Side-chain edits in an antibody against a STAS domain protein

The starting design is an antibody Fv that sits across a helix, a strand and the adjoining loops of a STAS domain-containing protein from Frondihabitans. All structures and binding outcomes here come from computation, not measurement.

Target sequence: MFTITLPPLLQSPSEGRVLAEALPDEGAAHVEIDASLNALADHGFVDELLDELLARGLEVLVVDGAHPDLRGTFASAASARDFGEIWFATDSAA

Starting design: VH: QITLKESGPTLVKPTQTLTLTCTVSGFSLTKYTVNWIRQPPGKALEWLGVIFRKGSTTYNAAFMSRLTITKDNSKNQVVLTMNNMDPVDTATYYCARLTDNFVSAEYKYWGQGTLVTVSS VL: DIQMTQSPSSLSASVGDRVTITCKASQDIYDYLAWYQQKPGKAPKLLIYDATSRQTGVPDRFSGSGYGTDFTFTISSLQPEDIATYFCQQAYDSYATFGQGTKLEIK

In silico complex, binder last:
């Protein structure tokens, strides 16, 4: 499981791509997004993040700590890409 | 008509491996996920794990060391394997499918369940 | 984990009575709350989703309310066929957790 932490504010699509580029060169099949600190992320950011993660071999995405608006944005982006392997959590520090 | 049906042994001895099969009808395993959920007698339901459309899995952390979920899309079968069974694992085991929504985790479609007793 | 605490654990009521069951989440789950009916030896049946929405085919006497952490399930006029265990489920996390249930009996 690879974890990407969203900063509090994300206002440009390129920030999503840059975060995904922090993965190993081979990519990661299982990725967790720690969204617990994020107050704002737009659709363009989520679109670019998800596109780059999918290009890097994403199979399962867990979005942790997202408020409802952000969950809706991730769900919409996933649906647009026929990616049903998206899972939402609110504290996965088990 | 969407259906799920669990099959397998109803009595297992401690330390043995449980294998249950969920046979689905009315939908494709290439398009929908299947979850395993159990209910100890008189207790709350416990989510065990999920197998996704493309065959990746996620498990409840409490069970992940001894739990494996696999599937055969062409046979419409999802298989639960649980190692090192103990009497506390006595429960009714269900396979279930979420509603058709990516945002919330409601289970509209359930199998009838199968009671598995773990006893000497 | 989001813990679901349900009360009461059992309840006895007469036909025609209004029955109320409560469920409390350990953290804000907004309106992502489902209610199930389970009769002995049967699979759970989804009755209410999104805290207040009745599933297709569920009689009008069943209703839900609440938002955030405190949720209520109501049967407005209890019928003999409503003998069952009722339980809530948080549907906010995909790692679903369930209330321990309320066993409903007819006096």
């Amino acid at each position: 499981m690879f974890t990407i932490t969203l900063p509090p504010l994300l206002q440009s699509p390129s920030e999503g791509r840059v975060l995904a580029e922090a993965l190993p060169d081979e990519g990661a099949a299982h990725v967790e997004i720690d969204a617990s600190l994020n107050a704002l992320a737009d659709h363009g950011f989520v679109d670019e993040l998800l596109d780059e993660l999918l290009a890097r071999g994403l199979e399962v995405l867990v979005v942790d700590g997202a408020h409802p608006d952000l969950r809706g944005t991730f769900a919409s982006a996933a649906s647009a890409r026929d990616f049903g392997e998206i899972w939402f959590a609110t504290d996965s520090a088990a | 008509q969407i259906t799920l049906k669990e099959s397998g042994p109803t009595l297992v001895k401690p330390t043995q491996t449980l294998t249950l099969t969920c046979t689905v009808s009315g939908f494709s395993l290439t398009k929908y996920t299947v979850n395993w959920i159990r209910q100890p007698p008189g207790k709350a339901l416990e989510w065990l794990g999920v197998i996704f459309r493309k065959g990746s899995t996620t498990y409840n952390a409490a069970f992940m060391s001894r739990l494996t979920i696999t599937k055969d899309n062409s046979k419409n079968q999802v298989v639960l394997t649980m190692n090192n069974m103990d009497p506390v694992d006595t429960a009714t085991y269900y396979c279930a499918r979420l509603t058709d929504n990516f945002v919330s985790a409601e289970y509209k479609y359930w199998g009838q369940g199968t009671l598995v007793t773990v006893s000497s | 984990d989001i813990q679901m605490t349900q009360s009461p654990s059992s309840l006895s009521a007469s036909v025609g009575d209004r029955v109320t069951i409560t469920c409390k989440a350990s953290q804000d789950i907004y309106d992502y709350l489902a209610w199930y009916q389970q009769k002995p030896g049967k699979a759970p049946k989804l009755l209410i989703y999104d805290a207040t929405s009745r599933q297709t085919g569920v009689p009008d006497r069943f209703s839900g309310s609440g938002y955030g952490t405190d949720f209520t399930f109501t049967i407005s006029s209890l019928q003999p066929e409503d003998i069952a265990t009722y339980f809530c489920q948080q549907a906010y996390d995909s790692y679903a957790t369930f209330g321990q249930g309320t066993k409903l009996e007819i006096k």

Residues are numbered sequentially along each chain. Heavy-chain Trp47, Val50 and Phe52 surround target Trp87, together with light-chain Ser94 and Tyr95. Light-chain Ser94 also pairs with the backbone of target Phe88. Heavy-chain Phe102 and Val103 meet the target helix, while heavy-chain Arg53 forms salt bridges with target Asp82 and Glu85. Each candidate is compared with its parent, the best design so far.

The first candidate changes heavy-chain serine 56, which hydrogen-bonds to target Glu59, to glycine. It is expected to be a weaker binder, and its placement on the target is uncertain. Losing the hydroxyl and loosening the loop may both contribute.

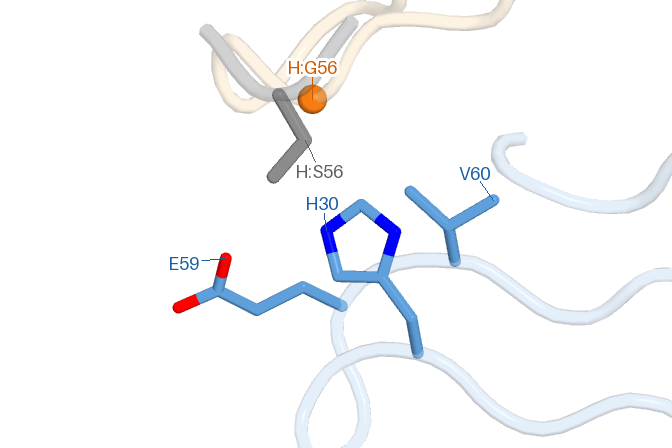
Heavy-chain serine 56 to glycine near target His30, Glu59 and Val60, with the old side chain gray, the new one orange and target residues blue. Dashes in these pictures mark polar contacts in a single prediction; a bond that most other predictions lack is treated as absent in the text.

The next candidate combines heavy-chain phenylalanine 102 to leucine, light-chain aspartate 93 to serine and light-chain tyrosine 95 to arginine. The phenylalanine touches target Ser79 and Gly84, the aspartate hydrogen-bonds to target Thr90, and the tyrosine rests on target Trp87 and Ala89. Predicted binding is about the same, so the parent stays. Leucine meets target Ser79 and Ile86, while both light-chain replacements make only glancing contact. Gains and losses may cancel.

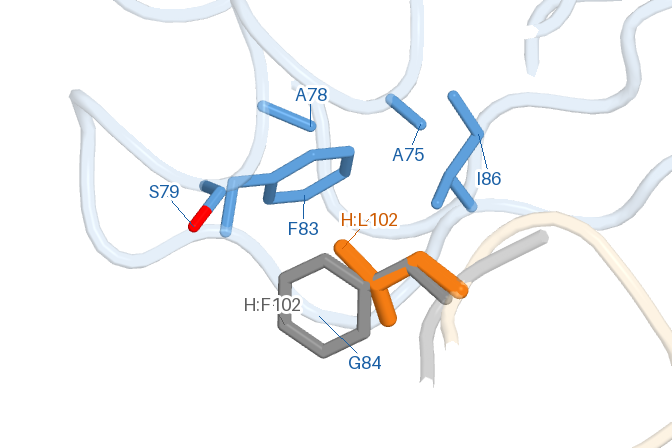
Heavy-chain phenylalanine 102 to leucine near target Ser79, Gly84 and Ile86.

Three heavy-chain edits come together: valine 50 to lysine, phenylalanine 52 to lysine and lysine 54 to histidine. The valine touches target Trp87, the phenylalanine covers target Val60, Glu85 and Trp87, and the original lysine grazes target Glu85. The set is predicted to be damaging, and no reliable pose emerges. Two new charges probably suit this largely nonpolar patch poorly, though no edit is isolated.

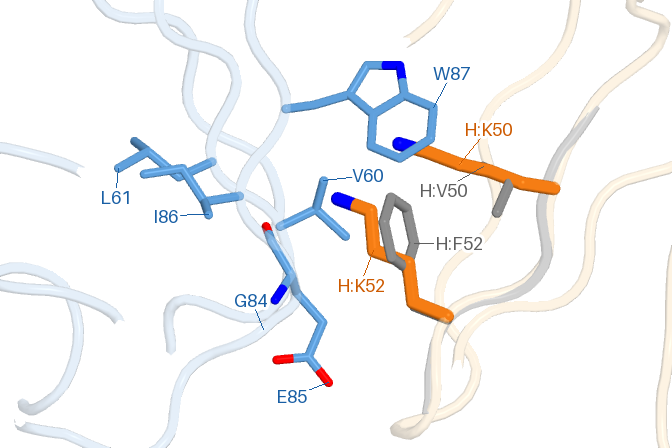
Heavy-chain valine 50 and phenylalanine 52 to lysine, overlaid on the parent's pose near target Val60, Glu85 and Trp87.

Heavy-chain phenylalanine 102 to leucine now appears alone, replacing the ring that lies against target Ser79 and Gly84. This candidate is expected to be a stronger binder and becomes the parent. Leucine contacts target Ser79 and Ile86, and neighboring heavy-chain Val103 reaches target Phe88. The smaller, branched side chain seems to fit better between helix and strand, a benefit that the accompanying light-chain edits apparently offset earlier.

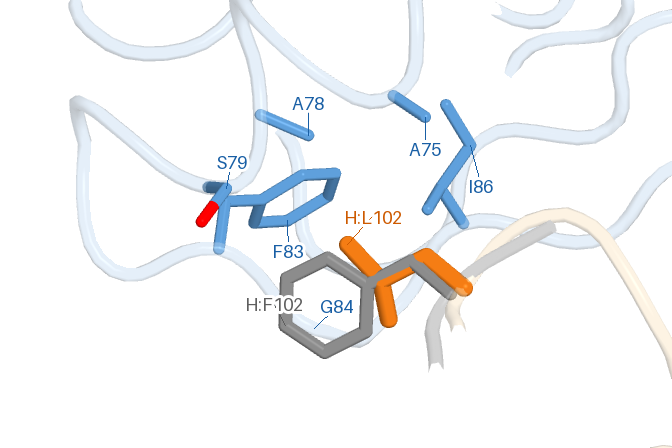
Heavy-chain phenylalanine 102 to leucine among target Ala78, Ser79, Gly84 and Ile86.

Light-chain tyrosine 92 to lysine replaces a residue that lies against target Arg71 and Thr90 and hydrogen-bonds to the backbone of target Ala66. The prediction is a weaker binder. Of the tyrosine's contacts, lysine keeps only a hydrogen bond from its backbone to target Arg71. The likely costs are the missing ring and hydroxyl, and a positive charge beside arginine.

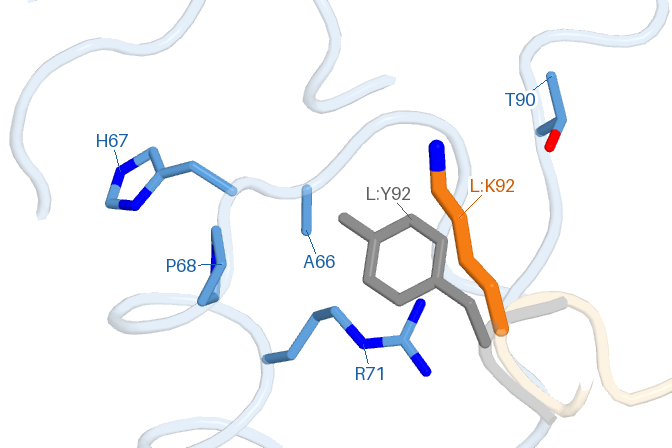
Light-chain tyrosine 92 to lysine near target Ala66, Arg71 and Thr90.

Another candidate changes light-chain serine 94, which touches target Trp87 and bonds to the backbone of target Phe88, to asparagine. The edit is predicted to be tolerated, with no gain, and is not kept. Asparagine preserves the hydrogen bonds and adds packing against target Phe88, suggesting that either small polar residue can serve.

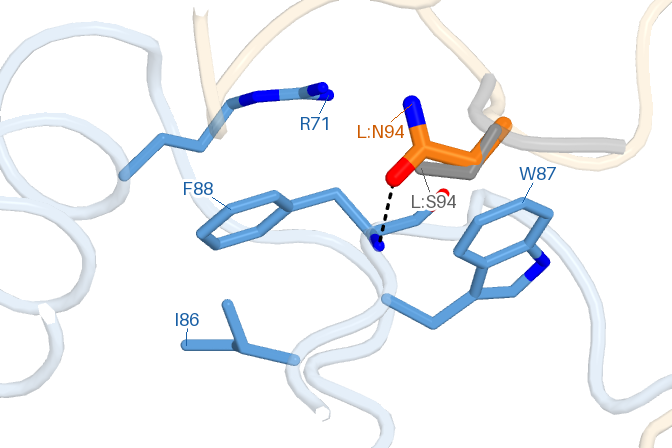
Light-chain serine 94 to asparagine beside target Trp87 and Phe88.

Light-chain tyrosine 95 to arginine, on its own, removes the ring resting on target Trp87 and Ala89. Expected binding hardly changes, and the parent stays. Arginine still lies against target Trp87 and forms a salt bridge with target Asp91, which may compensate for lost packing.

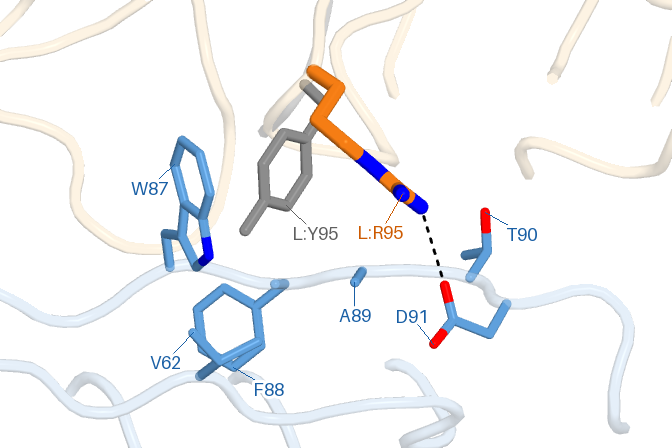
Light-chain tyrosine 95 to arginine near target Trp87, Ala89 and Asp91.

Heavy-chain phenylalanine 52 to threonine shortens the side chain spanning target Val60, Glu85 and Trp87. This is predicted to be severely damaging, and the antibody cannot be placed with confidence. Threonine is probably too small to cover the patch. Loss of the same ring may also help explain the earlier lysine-bearing triple edit.

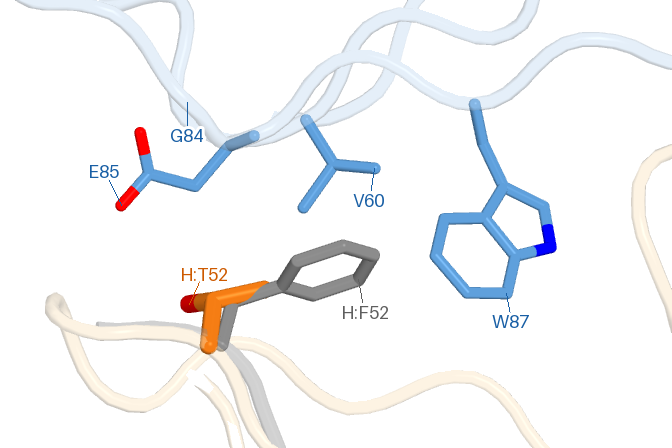
Heavy-chain phenylalanine 52 to threonine, overlaid on the parent's pose near target Val60, Glu85 and Trp87.

Next, heavy-chain valine 103, which touches target Phe88, changes to aspartate. The edit is predicted to be advantageous and joins heavy-chain Leu102 in the parent. Aspartate forms a salt bridge and a backbone hydrogen bond with target Arg71, and rests against target Ala75. Its negative charge plausibly complements this end of the helix.

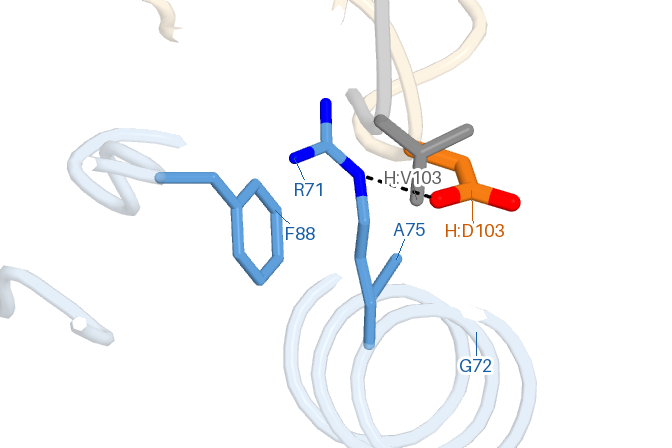
Heavy-chain valine 103 to aspartate near target Arg71, Ala75 and Phe88.

A light-chain candidate combines tyrosine 92 to tryptophan, serine 94 to leucine and tyrosine 95 to tryptophan. The first two original residues bond to the backbones of target Ala66 and Phe88, respectively, and the third touches target Trp87 and Ala89. A weaker binder is expected. Light-chain Trp92 gains a bond to target Thr90 but loses the one to Ala66. Light-chain Leu94 keeps the backbone pairing without serine's side-chain bond, and light-chain Trp95 finds no stable contact. Together, the larger residues may fit the strand less well.

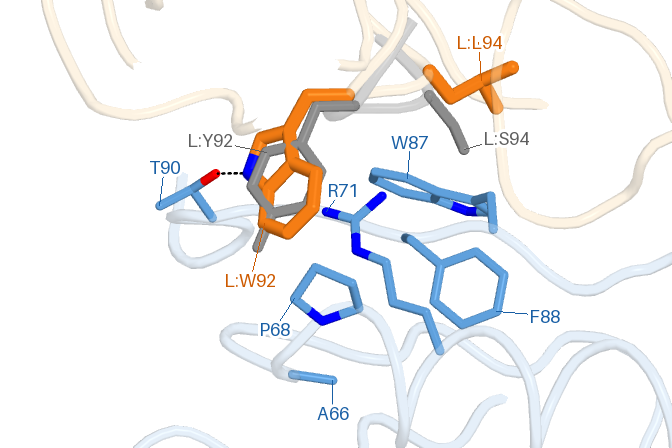
Light-chain tyrosine 92 to tryptophan and serine 94 to leucine near target Ala66, Arg71, Phe88 and Thr90.

Heavy-chain threonine 33, which has no consistent target contact, changes to asparagine. The predicted effect is neutral, leaving the parent in place. Asparagine reaches the backbone of target Gly84, but the new hydrogen bond may only repay the cost of displacing water.

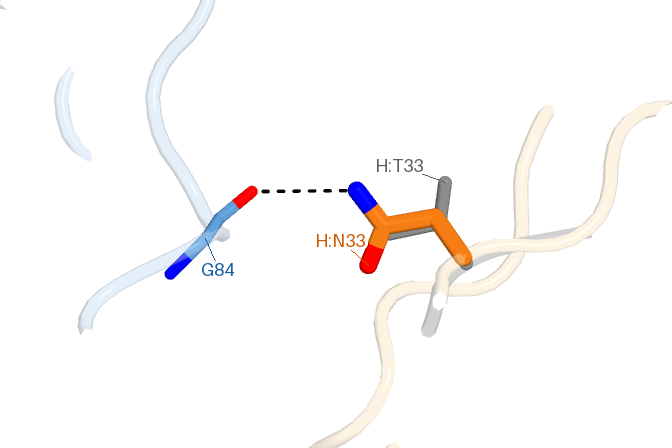
Heavy-chain threonine 33 to asparagine beside target Gly84.

Heavy-chain threonine 33 to asparagine then returns with heavy-chain valine 50 to asparagine and light-chain tyrosine 95 to histidine. The valine and tyrosine both touch target Trp87, and the tyrosine also meets target Ala89. This candidate is expected to be a stronger binder, and all three edits carry forward. Heavy-chain Asn50 stays against target Trp87, while heavy-chain Asn33 and light-chain His95 only brush the target. Nearby, heavy-chain Lys54 gains a backbone hydrogen bond to target Glu85 as heavy-chain Arg53 loses its salt bridge there. These contacts do not clearly explain the gain, which belongs to the combination.

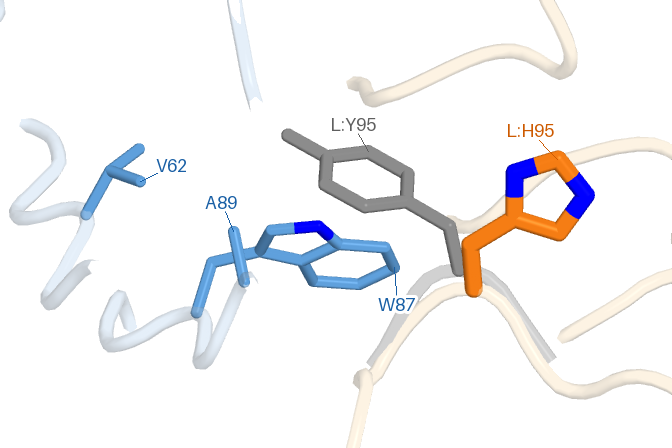
Light-chain tyrosine 95 to histidine near target Val62, Trp87 and Ala89.

The next candidate joins heavy-chain aspartate 103 to leucine with light-chain tyrosine 30 to leucine and tyrosine 32 to phenylalanine. The aspartate contacts target Arg71 and Ala75, while the tyrosines together cover target His67, Pro68 and Arg71. The combination is predicted to be damaging. Heavy-chain Leu103 packs broadly along the helix, but light-chain Leu30 loses target His67 and light-chain Phe32 only skims target Arg71. The added nonpolar contact apparently cannot make up for the lost charge and tyrosine contacts, whose separate costs are unknown.

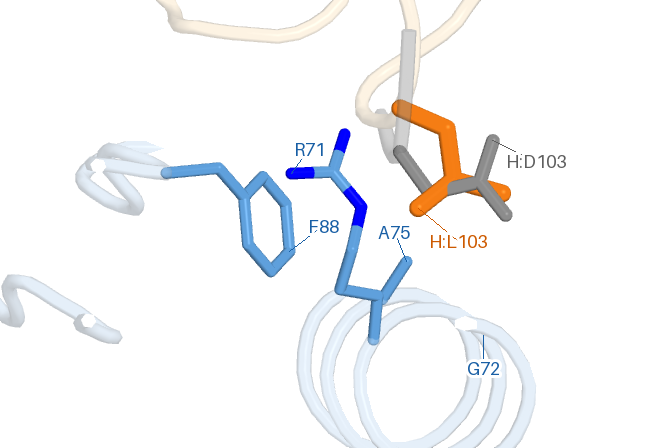
Heavy-chain aspartate 103 to leucine near target Arg71, Gly72, Ala75 and Phe88.

Heavy-chain asparagine 33 to tyrosine and asparagine 50 to isoleucine are combined with light-chain aspartate 93 to glutamate. In the parent, these respectively graze target Gly84, touch target Trp87 and hydrogen-bond to target Thr90. A much weaker binder is predicted. Yet tyrosine adds hydrogen bonds to target Gly84 and Glu85, and the other replacements keep their partners. Heavy-chain Lys54 gives up target Glu85 to heavy-chain Arg53, perhaps reflecting a shifted loop, but the contacts leave so large a loss unexplained.

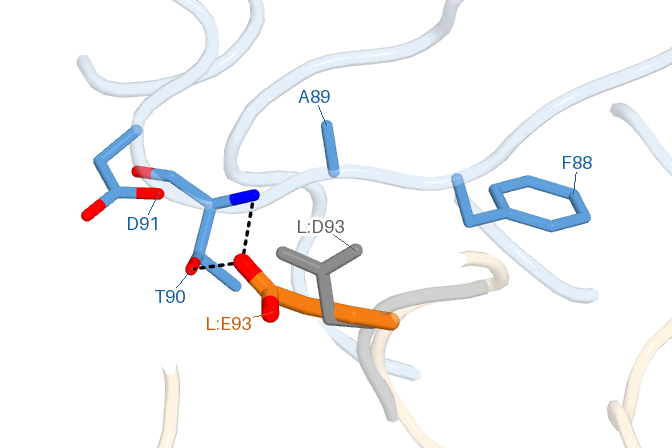
Light-chain aspartate 93 to glutamate near target Ala89 and Thr90.

Light-chain tyrosine 30, lying against target His67 and Pro68, changes to asparagine. The edit is predicted to be strongly damaging, so the parent stays. Asparagine keeps target Pro68 but loses His67, as leucine did. A broad aromatic ring is probably needed to span both.

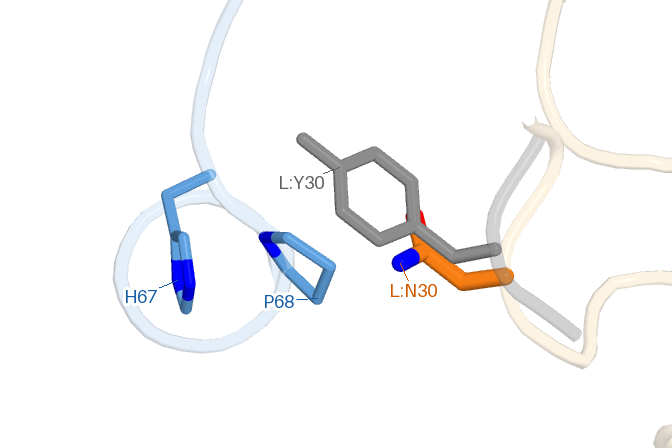
Light-chain tyrosine 30 to asparagine beside target His67 and Pro68.

The best design overall carries heavy-chain Asn33, Asn50, Leu102 and Asp103 with light-chain His95. It is expected to be a much stronger binder than the starting design, and its interface is modelled with confidence.

Final design: VH: QITLKESGPTLVKPTQTLTLTCTVSGFSLTKYNVNWIRQPPGKALEWLGNIFRKGSTTYNAAFMSRLTITKDNSKNQVVLTMNNMDPVDTATYYCARLTDNLDSAEYKYWGQGTLVTVSS VL: DIQMTQSPSSLSASVGDRVTITCKASQDIYDYLAWYQQKPGKAPKLLIYDATSRQTGVPDRFSGSGYGTDFTFTISSLQPEDIATYFCQQAYDSHATFGQGTKLEIK

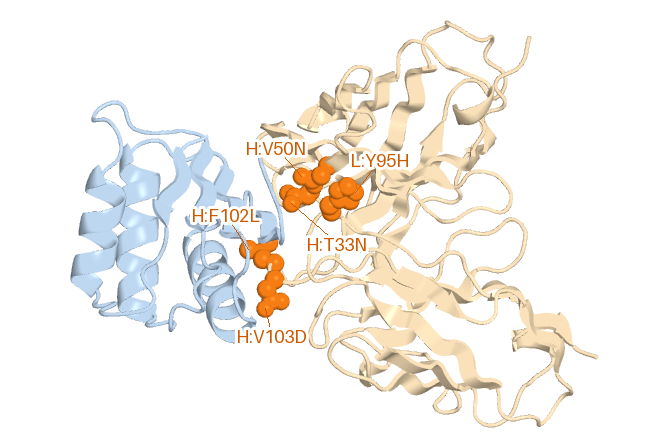
The whole final complex, with the target pale blue, the antibody pale orange and side chains that differ from the start as orange spheres.

The predictions favor aromatic rings at three sites: heavy-chain Phe52 over target Val60 and Trp87, light-chain Tyr30 over target His67 and Pro68, and light-chain Tyr92 beside target Arg71. Along the helix, they favor leucine at heavy-chain 102 and aspartate at heavy-chain 103, although the aspartate's salt bridge does not persist in the final model. Along the strand, they favor a small polar residue at light-chain 94 that can bond to the backbone of target Phe88, with light-chain Asp93 retained beside target Thr90.

Light-chain 95 is more permissive, and histidine there is favored in company with asparagines at heavy-chain 33 and 50. The predictions argue against replacing the three key rings with small or charged residues, against glycine at heavy-chain 56, and against enlarging several residues around the target strand at once. An added hydrogen bond or salt bridge does not by itself ensure stronger predicted binding.